# Mutating a nanobody against an archaeal protease domain

The target is a putative ATP-dependent zinc protease domain-containing protein from Candidatus Woesearchaeota.

Target sequence: MQIFNNFPTLYDKKRADIMKHTVIGLVENVKICRRTYKARIDTGAKRCSIDKTIARKLGLGPIIKTAKVKSVHGESERPVVKTTVTIKNRTFNATFNLADRKEMSYPVLIGRNVLKHGFLIDTMKQ

Starting nanobody, numbered sequentially along the chain: QVQLVETGGGLVQPGGSLRLSCTASGFTFGNSIMTWYRQAPGKQRELVAVIFLKDGYSNYTDSVRGRFTISRDNTKNMVYLQMNSLKPEDTAVYYCNVNGSKSWGQGTQVTVSS

Co-folded model of the target and the binder:
């Protein structure tokens, strides 16, 4: 009788797939150049963004390109830099556009260029 | 309509300096991002430097960092590119641009030759 083999094996595979991902909330602390910032987690954004005043303090650069970014206020051209970012003890060398985020809720935004690397978003976390 | 006029180009020996000027009109100057690009014969237009006009934050591509300085004078609606330690590979037509606009000026020729 082979009844016991089917249930545990299928259940174990589902748990393993879920455990491959890092669970994050809608807002997370991130580390950039050894400084911690609150960041919005935004699946609607192609690329991460950082406030230009913070980019200046951290010495981010050189610029590698400019990119057009559509926002609620229209389309804008933003310079792009590369830097490392750490979120939930995972570190990425990622591109960030530079923007005036003074009036935004958070100085950093994490976009799909980072989120595509095995993150699940729990909207009940803050 | 955005209008851009570049001036200040010329012929200079390697190691020399030039200061380019960009006069811009037809947009709200203080909230804009201005860029310098250059285009050598047979090559695509390439990025050189950017400046946020509101507070003067600027940054550069690796090829010009340390040699070129972008600046602005909001009272004169002008953006500048100070080019020091010029090399033959800096030879190009230089263009300024606002906010990634499709409007371009005539550019200004910089030639670095011994």
């Amino acid at each position: 009788m082979q009844i016991f083999n089917n249930f545990p094996t299928l259940y174990d595979k589902k748990r393993a797939d879920i455990m491959k991902h890092t669970v994050i909330g809608l807002v997370e602390n991130v580390k950039i150049c050894r400084r911690t910032y609150k960041a919005r987690i935004d699946t609607g954004a192609k690329r991460c963004s950082i406030d230009k005043t913070i980019a200046r303090k951290l010495g981010l650069g050189p610029i590698i390109k400019t990119a057009k970014v559509k926002s609620v206020h229209g389309e804008s051209e933003r310079p792009v830099v590369k830097t490392t970012v750490t979120i939930k003890n995972r570190t990425f060398n990622a591109t960030f556009n530079l923007a005036d985020r003074k009036e935004m809720s958070y100085p950093v935004l994490i976009g799909r260029n980072v989120l595509k690397h095995g993150f699940l978003i729990d909207t009940m976390k803050q | 309509q955005v209008q851009l006029v570049e001036t200040g180009g010329g012929l200079v020996q390697p190691g020399g300096s030039l200061r380019l000027s960009c006069t811009a009109s037809g947009f709200t100057f203080g909230n804009s991002i201005m860029t310098w690009y250059r285009q050598a014969p047979g090559k695509q237009r390439e990025l050189v430097a950017v400046i946020f006009l509101k507070d003067g934050y600027s940054n550069y591509t690796d090829s010009v960092r340390g040699r070129f300085t972008i600046s602005r004078d909001n009272t004169k609606n002008m953006v500048y590119l100070q080019m020091n330690s010029l090399k033959p590979e800096d030879t190009a037509v230089y263009y300024c641009n606002v906010n990634g606009s499709k409007s371009w000026g005539q550019g200004t020729q910089v030639t670095v030759s011994s």

All structures and binding effects described here are predicted by computation, not measured in a laboratory.

## 1. Does the mutant with leucine in place of the binder's Tyr57 lose predicted affinity?

Yes, it loses a great deal. In CDR2, Tyr57 rests against the target's Lys52, Arg56 and Leu98. Leucine keeps the lysine and arginine but lets go of Leu98, and the salt bridge from binder Lys54 to target Asp100 also disappears. Less cover for the hydrophobic Leu98 may be part of the cost. Tyrosine stays.

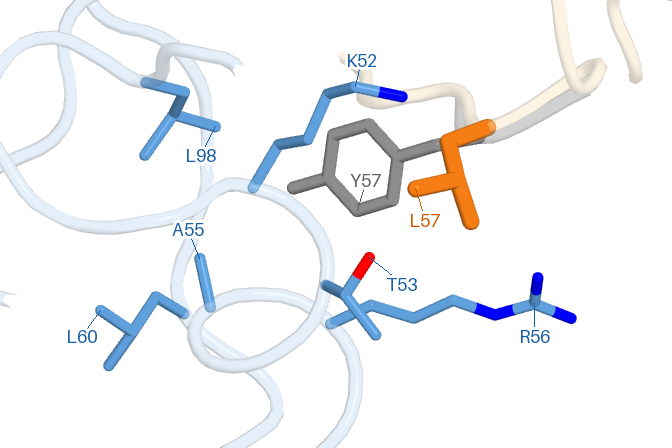
Leucine in place of Tyr57 near target Lys52, Arg56 and Leu98, with the old side chain gray, the new one orange and target residues blue. Only one of the repeated predictions is pictured each time, with dashes for its possible hydrogen bonds; some don't hold up in repeat predictions, and the text doesn't count them.

## 2. Good or bad for predicted binding: tyrosine in place of the binder's Phe52, and tyrosine in place of Gly100?

Very bad, and both are dropped. Phe52 in CDR2 nestles against the target's Lys52, Pro79 and Leu98, while Gly100 in CDR3 only grazes Lys68 and Glu77. The mutant cannot be placed reliably on the target. A hydroxyl in a greasy spot could be responsible, as could a large ring replacing glycine.

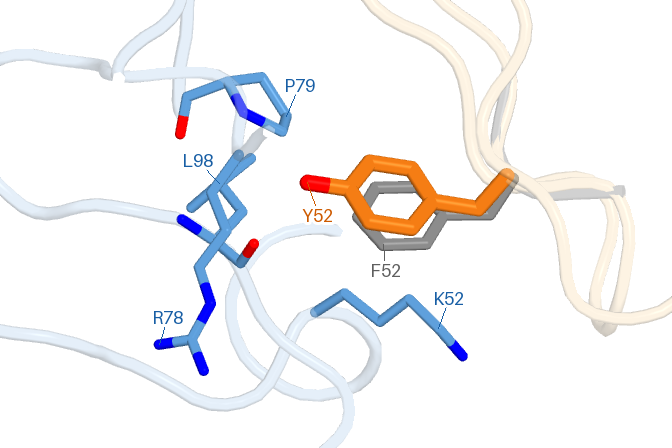
Tyrosine in place of Phe52, laid onto the earlier design's pose, with target Lys52, Pro79 and Leu98.

## 3. If I may ask, does leucine in place of the binder's Val50 reduce its modelled hold on the target?

Yes, sharply. Val50 in CDR2 sits against the target's Ile63 and Pro79, and with leucine there is no trustworthy binding arrangement. Both side chains are hydrophobic, which suggests a problem of fit, with too little room for anything longer than valine. Valine stays.

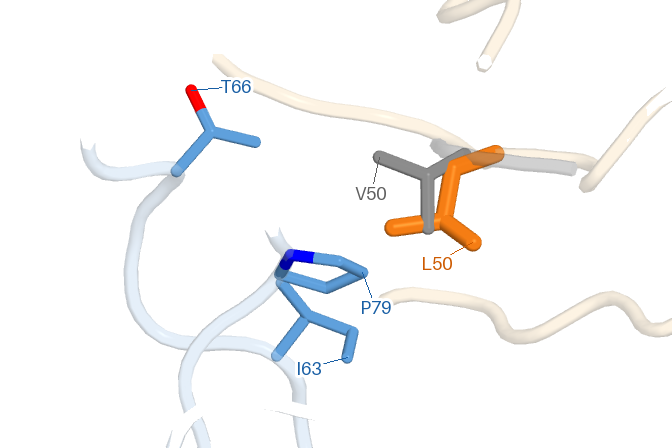
Leucine in place of Val50, with target Ile63, Thr66 and Pro79.

## 4. Is tryptophan in place of the binder's Asn59 predicted to be favourable or unfavourable for binding?

Favourable. Asn59 in CDR2 touches the target's Ile63 and hydrogen-bonds to the backbone of Leu60. Tryptophan does both and also reaches Lys52, Ala55, Arg56 and Leu98. Its ring NH can donate a hydrogen bond while its broad face covers nonpolar surface, which probably explains the gain.

Nearby, binder Tyr57 trades the target's Leu98 for Thr53. The binder also loses Tyr37's hydrogen bond to Thr66 and Lys54's salt bridge to Asp100, yet this becomes the best design so far.

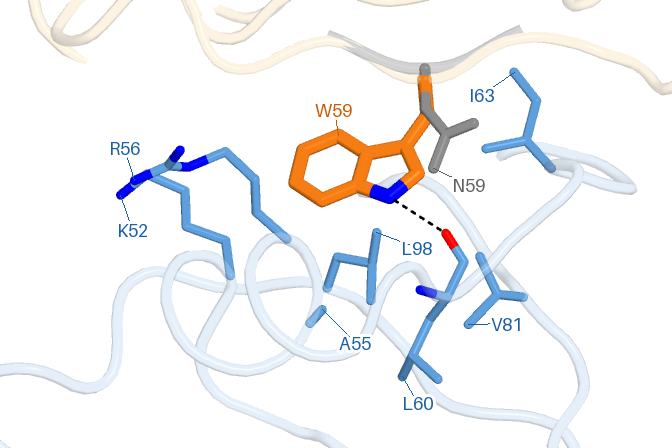
Tryptophan in place of Asn59, with target Lys52, Ala55, Arg56, Leu60, Ile63 and Leu98.

## 5. Does the mutant with tyrosine in place of the binder's Asp55 lose predicted affinity?

Yes, by a wide margin. Asp55 in CDR2 forms a salt bridge with the target's Lys52. Tyrosine removes the negative charge and adds bulk, and the model finds no convincing way to dock the mutant. The short acid appears well matched to this lysine, and it is retained.

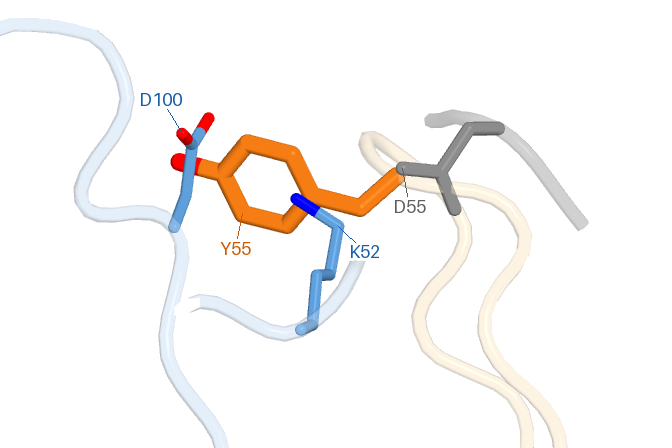
Tyrosine in place of Asp55, laid onto the earlier design's pose, with target Lys52 and Asp100.

## 6. Good or bad for predicted binding: tyrosine in place of the binder's Ile33, and aspartate in place of Phe52?

Very bad. In CDR1, position 33 shifts from the target's Glu77 to Pro79. Asp52 makes a salt bridge with target Lys52 but gives up the phenylalanine's contacts with Pro79 and Leu98. Binder Val50 also loses Pro79, while Trp59 picks it up and leaves Ala55 and Arg56.

The new charge pair seemingly cannot make up for the disturbed packing, though the blame cannot be divided between the mutations. Neither is kept.

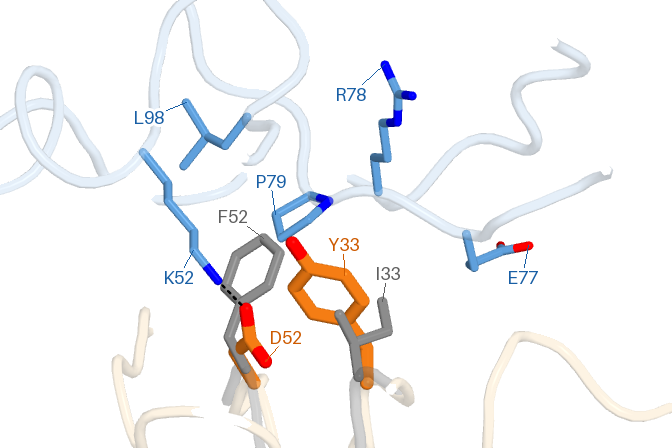
Tyrosine in place of Ile33 and aspartate in place of Phe52, with target Lys52, Glu77, Pro79 and Leu98.

## 7. May I ask whether alanine in place of the binder's Tyr57, with proline in place of Gly100, reduces the modelled hold?

Yes, the hold is reduced. Tyr57 now lies along the target's Lys52, Thr53 and Arg56, whereas alanine hardly reaches the lysine and arginine. Pro100 merely brushes target Glu75 and Glu77, although binder Asn99 gains contact with Glu77. Lost packing at 57 is a plausible cause, but so is a stiffer CDR3. Both mutations are discarded.

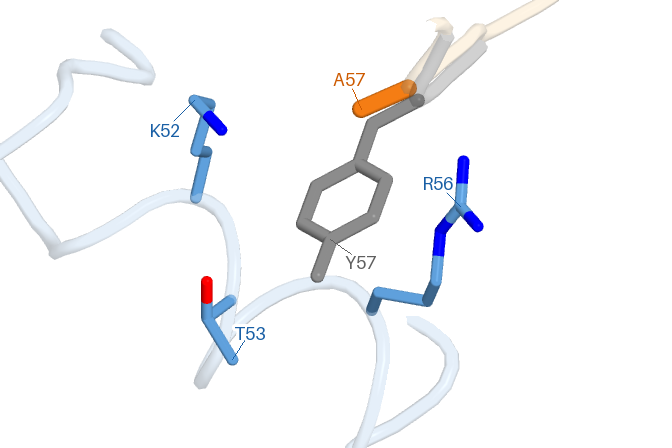
Alanine in place of Tyr57, with target Lys52, Thr53 and Arg56.

## 8. Is serine in place of the binder's Thr35, with glutamate in place of Asp55, predicted to be favourable or unfavourable?

Strongly unfavourable, so neither is adopted. Thr35 in CDR1 only skims the target's Thr66, and Asp55 pairs with its Lys52. Both mutations are conservative, yet the binder's position becomes uncertain. Glutamate may carry the charge too far out, or the threonine's methyl may support the binder's own structure.

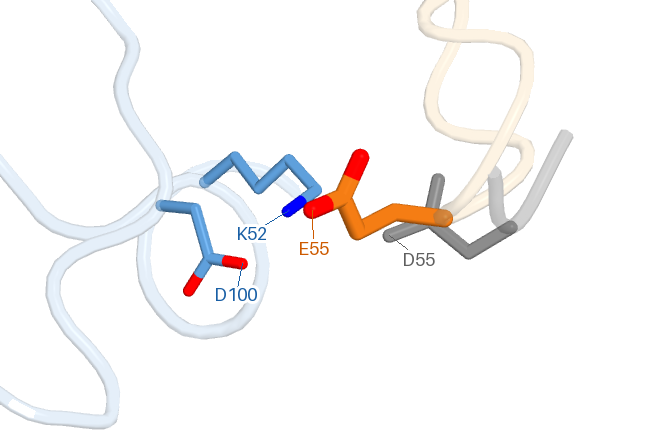
Glutamate in place of Asp55, laid onto the earlier design's pose, with target Lys52 and Asp100.

## 9. Does the mutant with asparagine in place of the binder's Gly30 lose predicted affinity?

No, it is about the same. Neither residue at this CDR1 position makes lasting contact with the target. A hydrogen bond appears from the backbone of binder Gly100 to target Glu77, without evident benefit. The best design so far keeps its glycine.

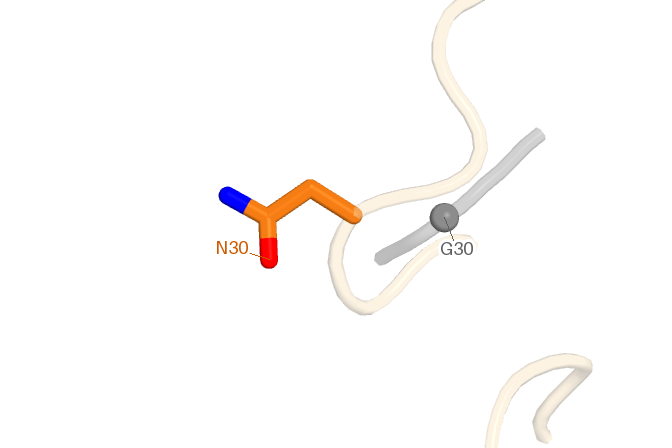
Asparagine in place of Gly30, with no target residue close enough to draw.

## 10. Good or bad for predicted binding: isoleucine in place of the binder's Val50, and aspartate in place of Gly100?

Very bad, and no dependable complex emerges. Isoleucine adds a carbon where valine meets the target's Ile63 and Pro79, so crowding would fit the earlier leucine result. However, aspartate also brings a negative charge near target Glu77, and either mutation could be at fault. Both are left behind.

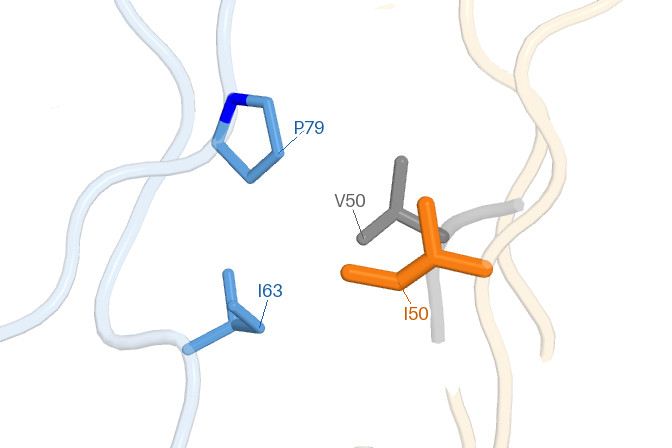
Isoleucine in place of Val50, with target Ile63 and Pro79.

## 11. If you don't mind the question, does leucine in place of the binder's Tyr57 reduce the modelled hold with Trp59 present?

No, the hold becomes firmer. Leucine keeps the target's Lys52 and Arg56 and releases Thr53, while binder Tyr37 regains its hydrogen bond to Thr66.

This same mutation was very costly in the first mutant, when Tyr57 helped cover target Leu98. Trp59 has since taken on that job, which probably frees position 57 for a smaller side chain suited to the hydrocarbon stems of lysine and arginine. With Leu57 and Trp59, this is the best design so far.

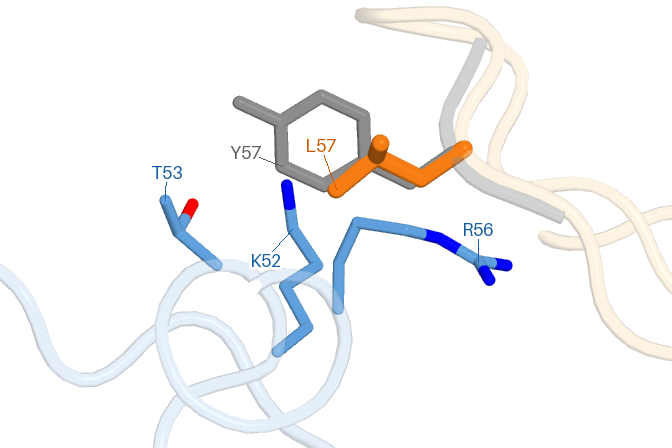
Leucine in place of Tyr57, with target Lys52, Thr53 and Arg56.

## 12. Is histidine in place of the binder's Asn99 predicted to be favourable or unfavourable for binding?

Unfavourable. Asn99 in CDR3 makes glancing contact with the target's Lys68 and Glu77, and histidine keeps only a light touch on Glu77. Binder Tyr37 loses its bond to Thr66. These small differences do not clearly explain the decline. Asparagine stays.

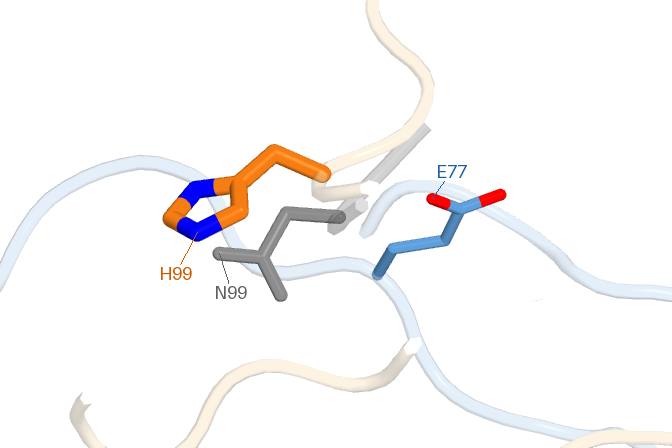
Histidine in place of Asn99, with target Glu77.

## 13. Does the mutant with serine in place of the binder's Thr28 lose predicted affinity?

No, it is essentially preserved. Neither side chain at this CDR1 position engages the target consistently, so removing a methyl group presumably matters little. The mutation is not carried forward.

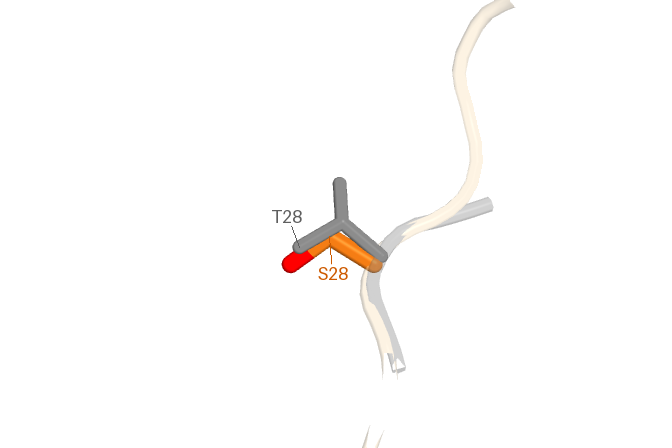
Serine in place of Thr28, with no target residue close enough to draw.

## 14. Good or bad for predicted binding: lysine in place of the binder's Asn31, and serine in place of Gly100?

Neither good nor bad. Asn31 in CDR1 just brushes the target's Asp100, and lysine forms no stable contact despite its complementary charge. Ser100 leans on target Glu77 and hydrogen-bonds to it, while binder Tyr37 loses its bond to Thr66. The gains and losses may cancel, and neither mutation is kept.

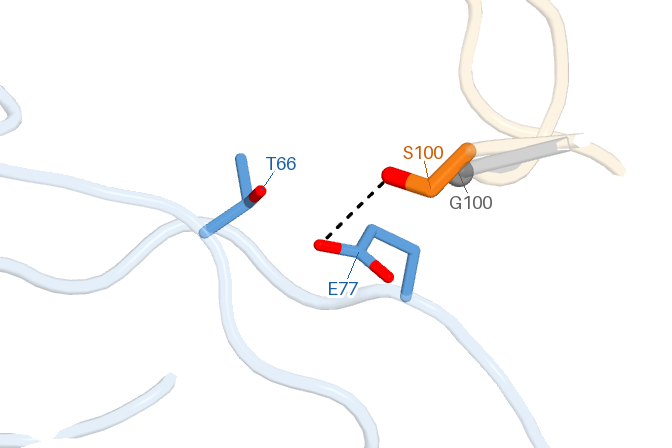
Serine in place of Gly100, with target Thr66 and Glu77.

## 15. Might I ask whether valine in place of the binder's Phe52 reduces the modelled hold?

Yes, it weakens. The ring spans the target's Lys52, Pro79 and Leu98, but valine scarcely reaches even the lysine. Binder Trp59 loses Lys52 and Ala55, and Tyr37 loses its bond to Thr66, although Ile33 picks up Thr66 and Arg78. Hydrophobicity alone seems insufficient without the ring's size, so phenylalanine stays.

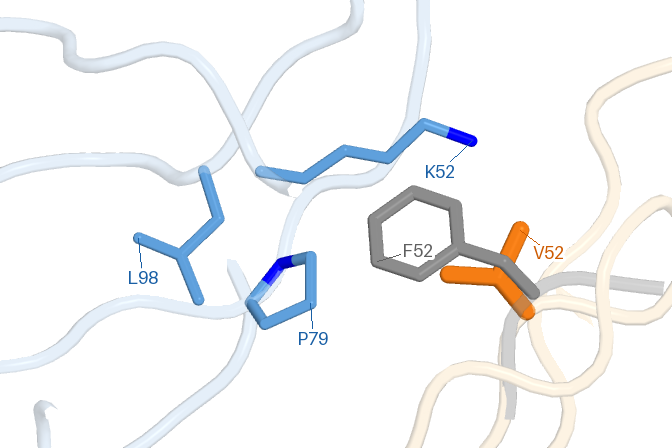
Valine in place of Phe52, with target Lys52, Pro79 and Leu98.

## 16. Is tryptophan in place of the binder's Phe29, with leucine in place of Ile33, predicted to be favourable or unfavourable?

Favourable, and both CDR1 mutations are kept. Where Ile33 meets only the target's Glu77, leucine extends along Glu77, Arg78 and Pro79, though binder Phe52 loses Leu98. Position 29 has no persistent target contact before or after. Leucine's wider nonpolar footprint is a tempting explanation, but tryptophan could help by shaping the loop, and neither was tested alone.

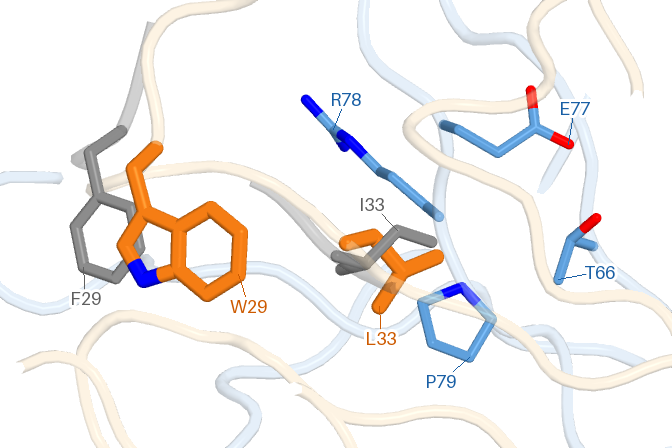
Leucine in place of Ile33 and tryptophan in place of Phe29, with target Glu77, Arg78 and Pro79.

## What the predictions favour

The best design overall carries Trp29, Leu33, Leu57 and Trp59. It has a confidently modelled interface and is predicted to bind far better than the starting nanobody.

Final sequence: QVQLVETGGGLVQPGGSLRLSCTASGFTWGNSLMTWYRQAPGKQRELVAVIFLKDGLSWYTDSVRGRFTISRDNTKNMVYLQMNSLKPEDTAVYYCNVNGSKSWGQGTQVTVSS

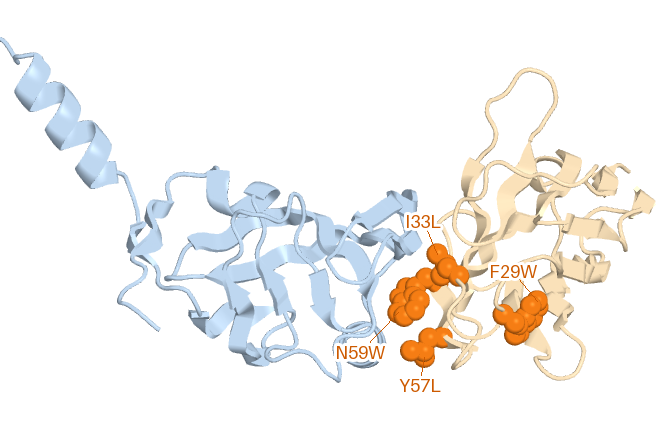
The final complex, with the target pale blue, the binder pale orange and side chains that differ from the start as orange spheres.

The predictions favour a closely fitted, largely hydrophobic CDR2. Binder position 59 benefits from tryptophan, which covers the target's surface around Ala55, Ile63 and Leu98 while hydrogen-bonding to the Leu60 backbone. Position 50 prefers compact valine against target Ile63 and Pro79, and position 52 prefers phenylalanine against Lys52 and Pro79. The binder's Asp55 supplies a short acid for that same lysine. Leucine suits position 57, but only with Trp59 present.

Around this core, the binder's Leu33 lies along target Glu77 to Pro79, and the backbones of Asn99 and Gly100 hydrogen-bond to target Lys68. The framework, never mutated here, meets the target from Pro62 to Thr66, with hydrogen bonds from Tyr37 and the Tyr60 backbone.

The modelled results argue against enlarging the binder's Val50, shrinking Phe52, replacing Asp55 with tyrosine or putting histidine at 99. More tentatively, since the evidence comes from paired mutations, they discourage polar groups at 52, glutamate at 55, alanine at 57, and bulky, rigid or acidic residues at 100. An extra hydrogen bond or salt bridge is no guarantee of improvement here, especially if it comes at the expense of hydrophobic packing.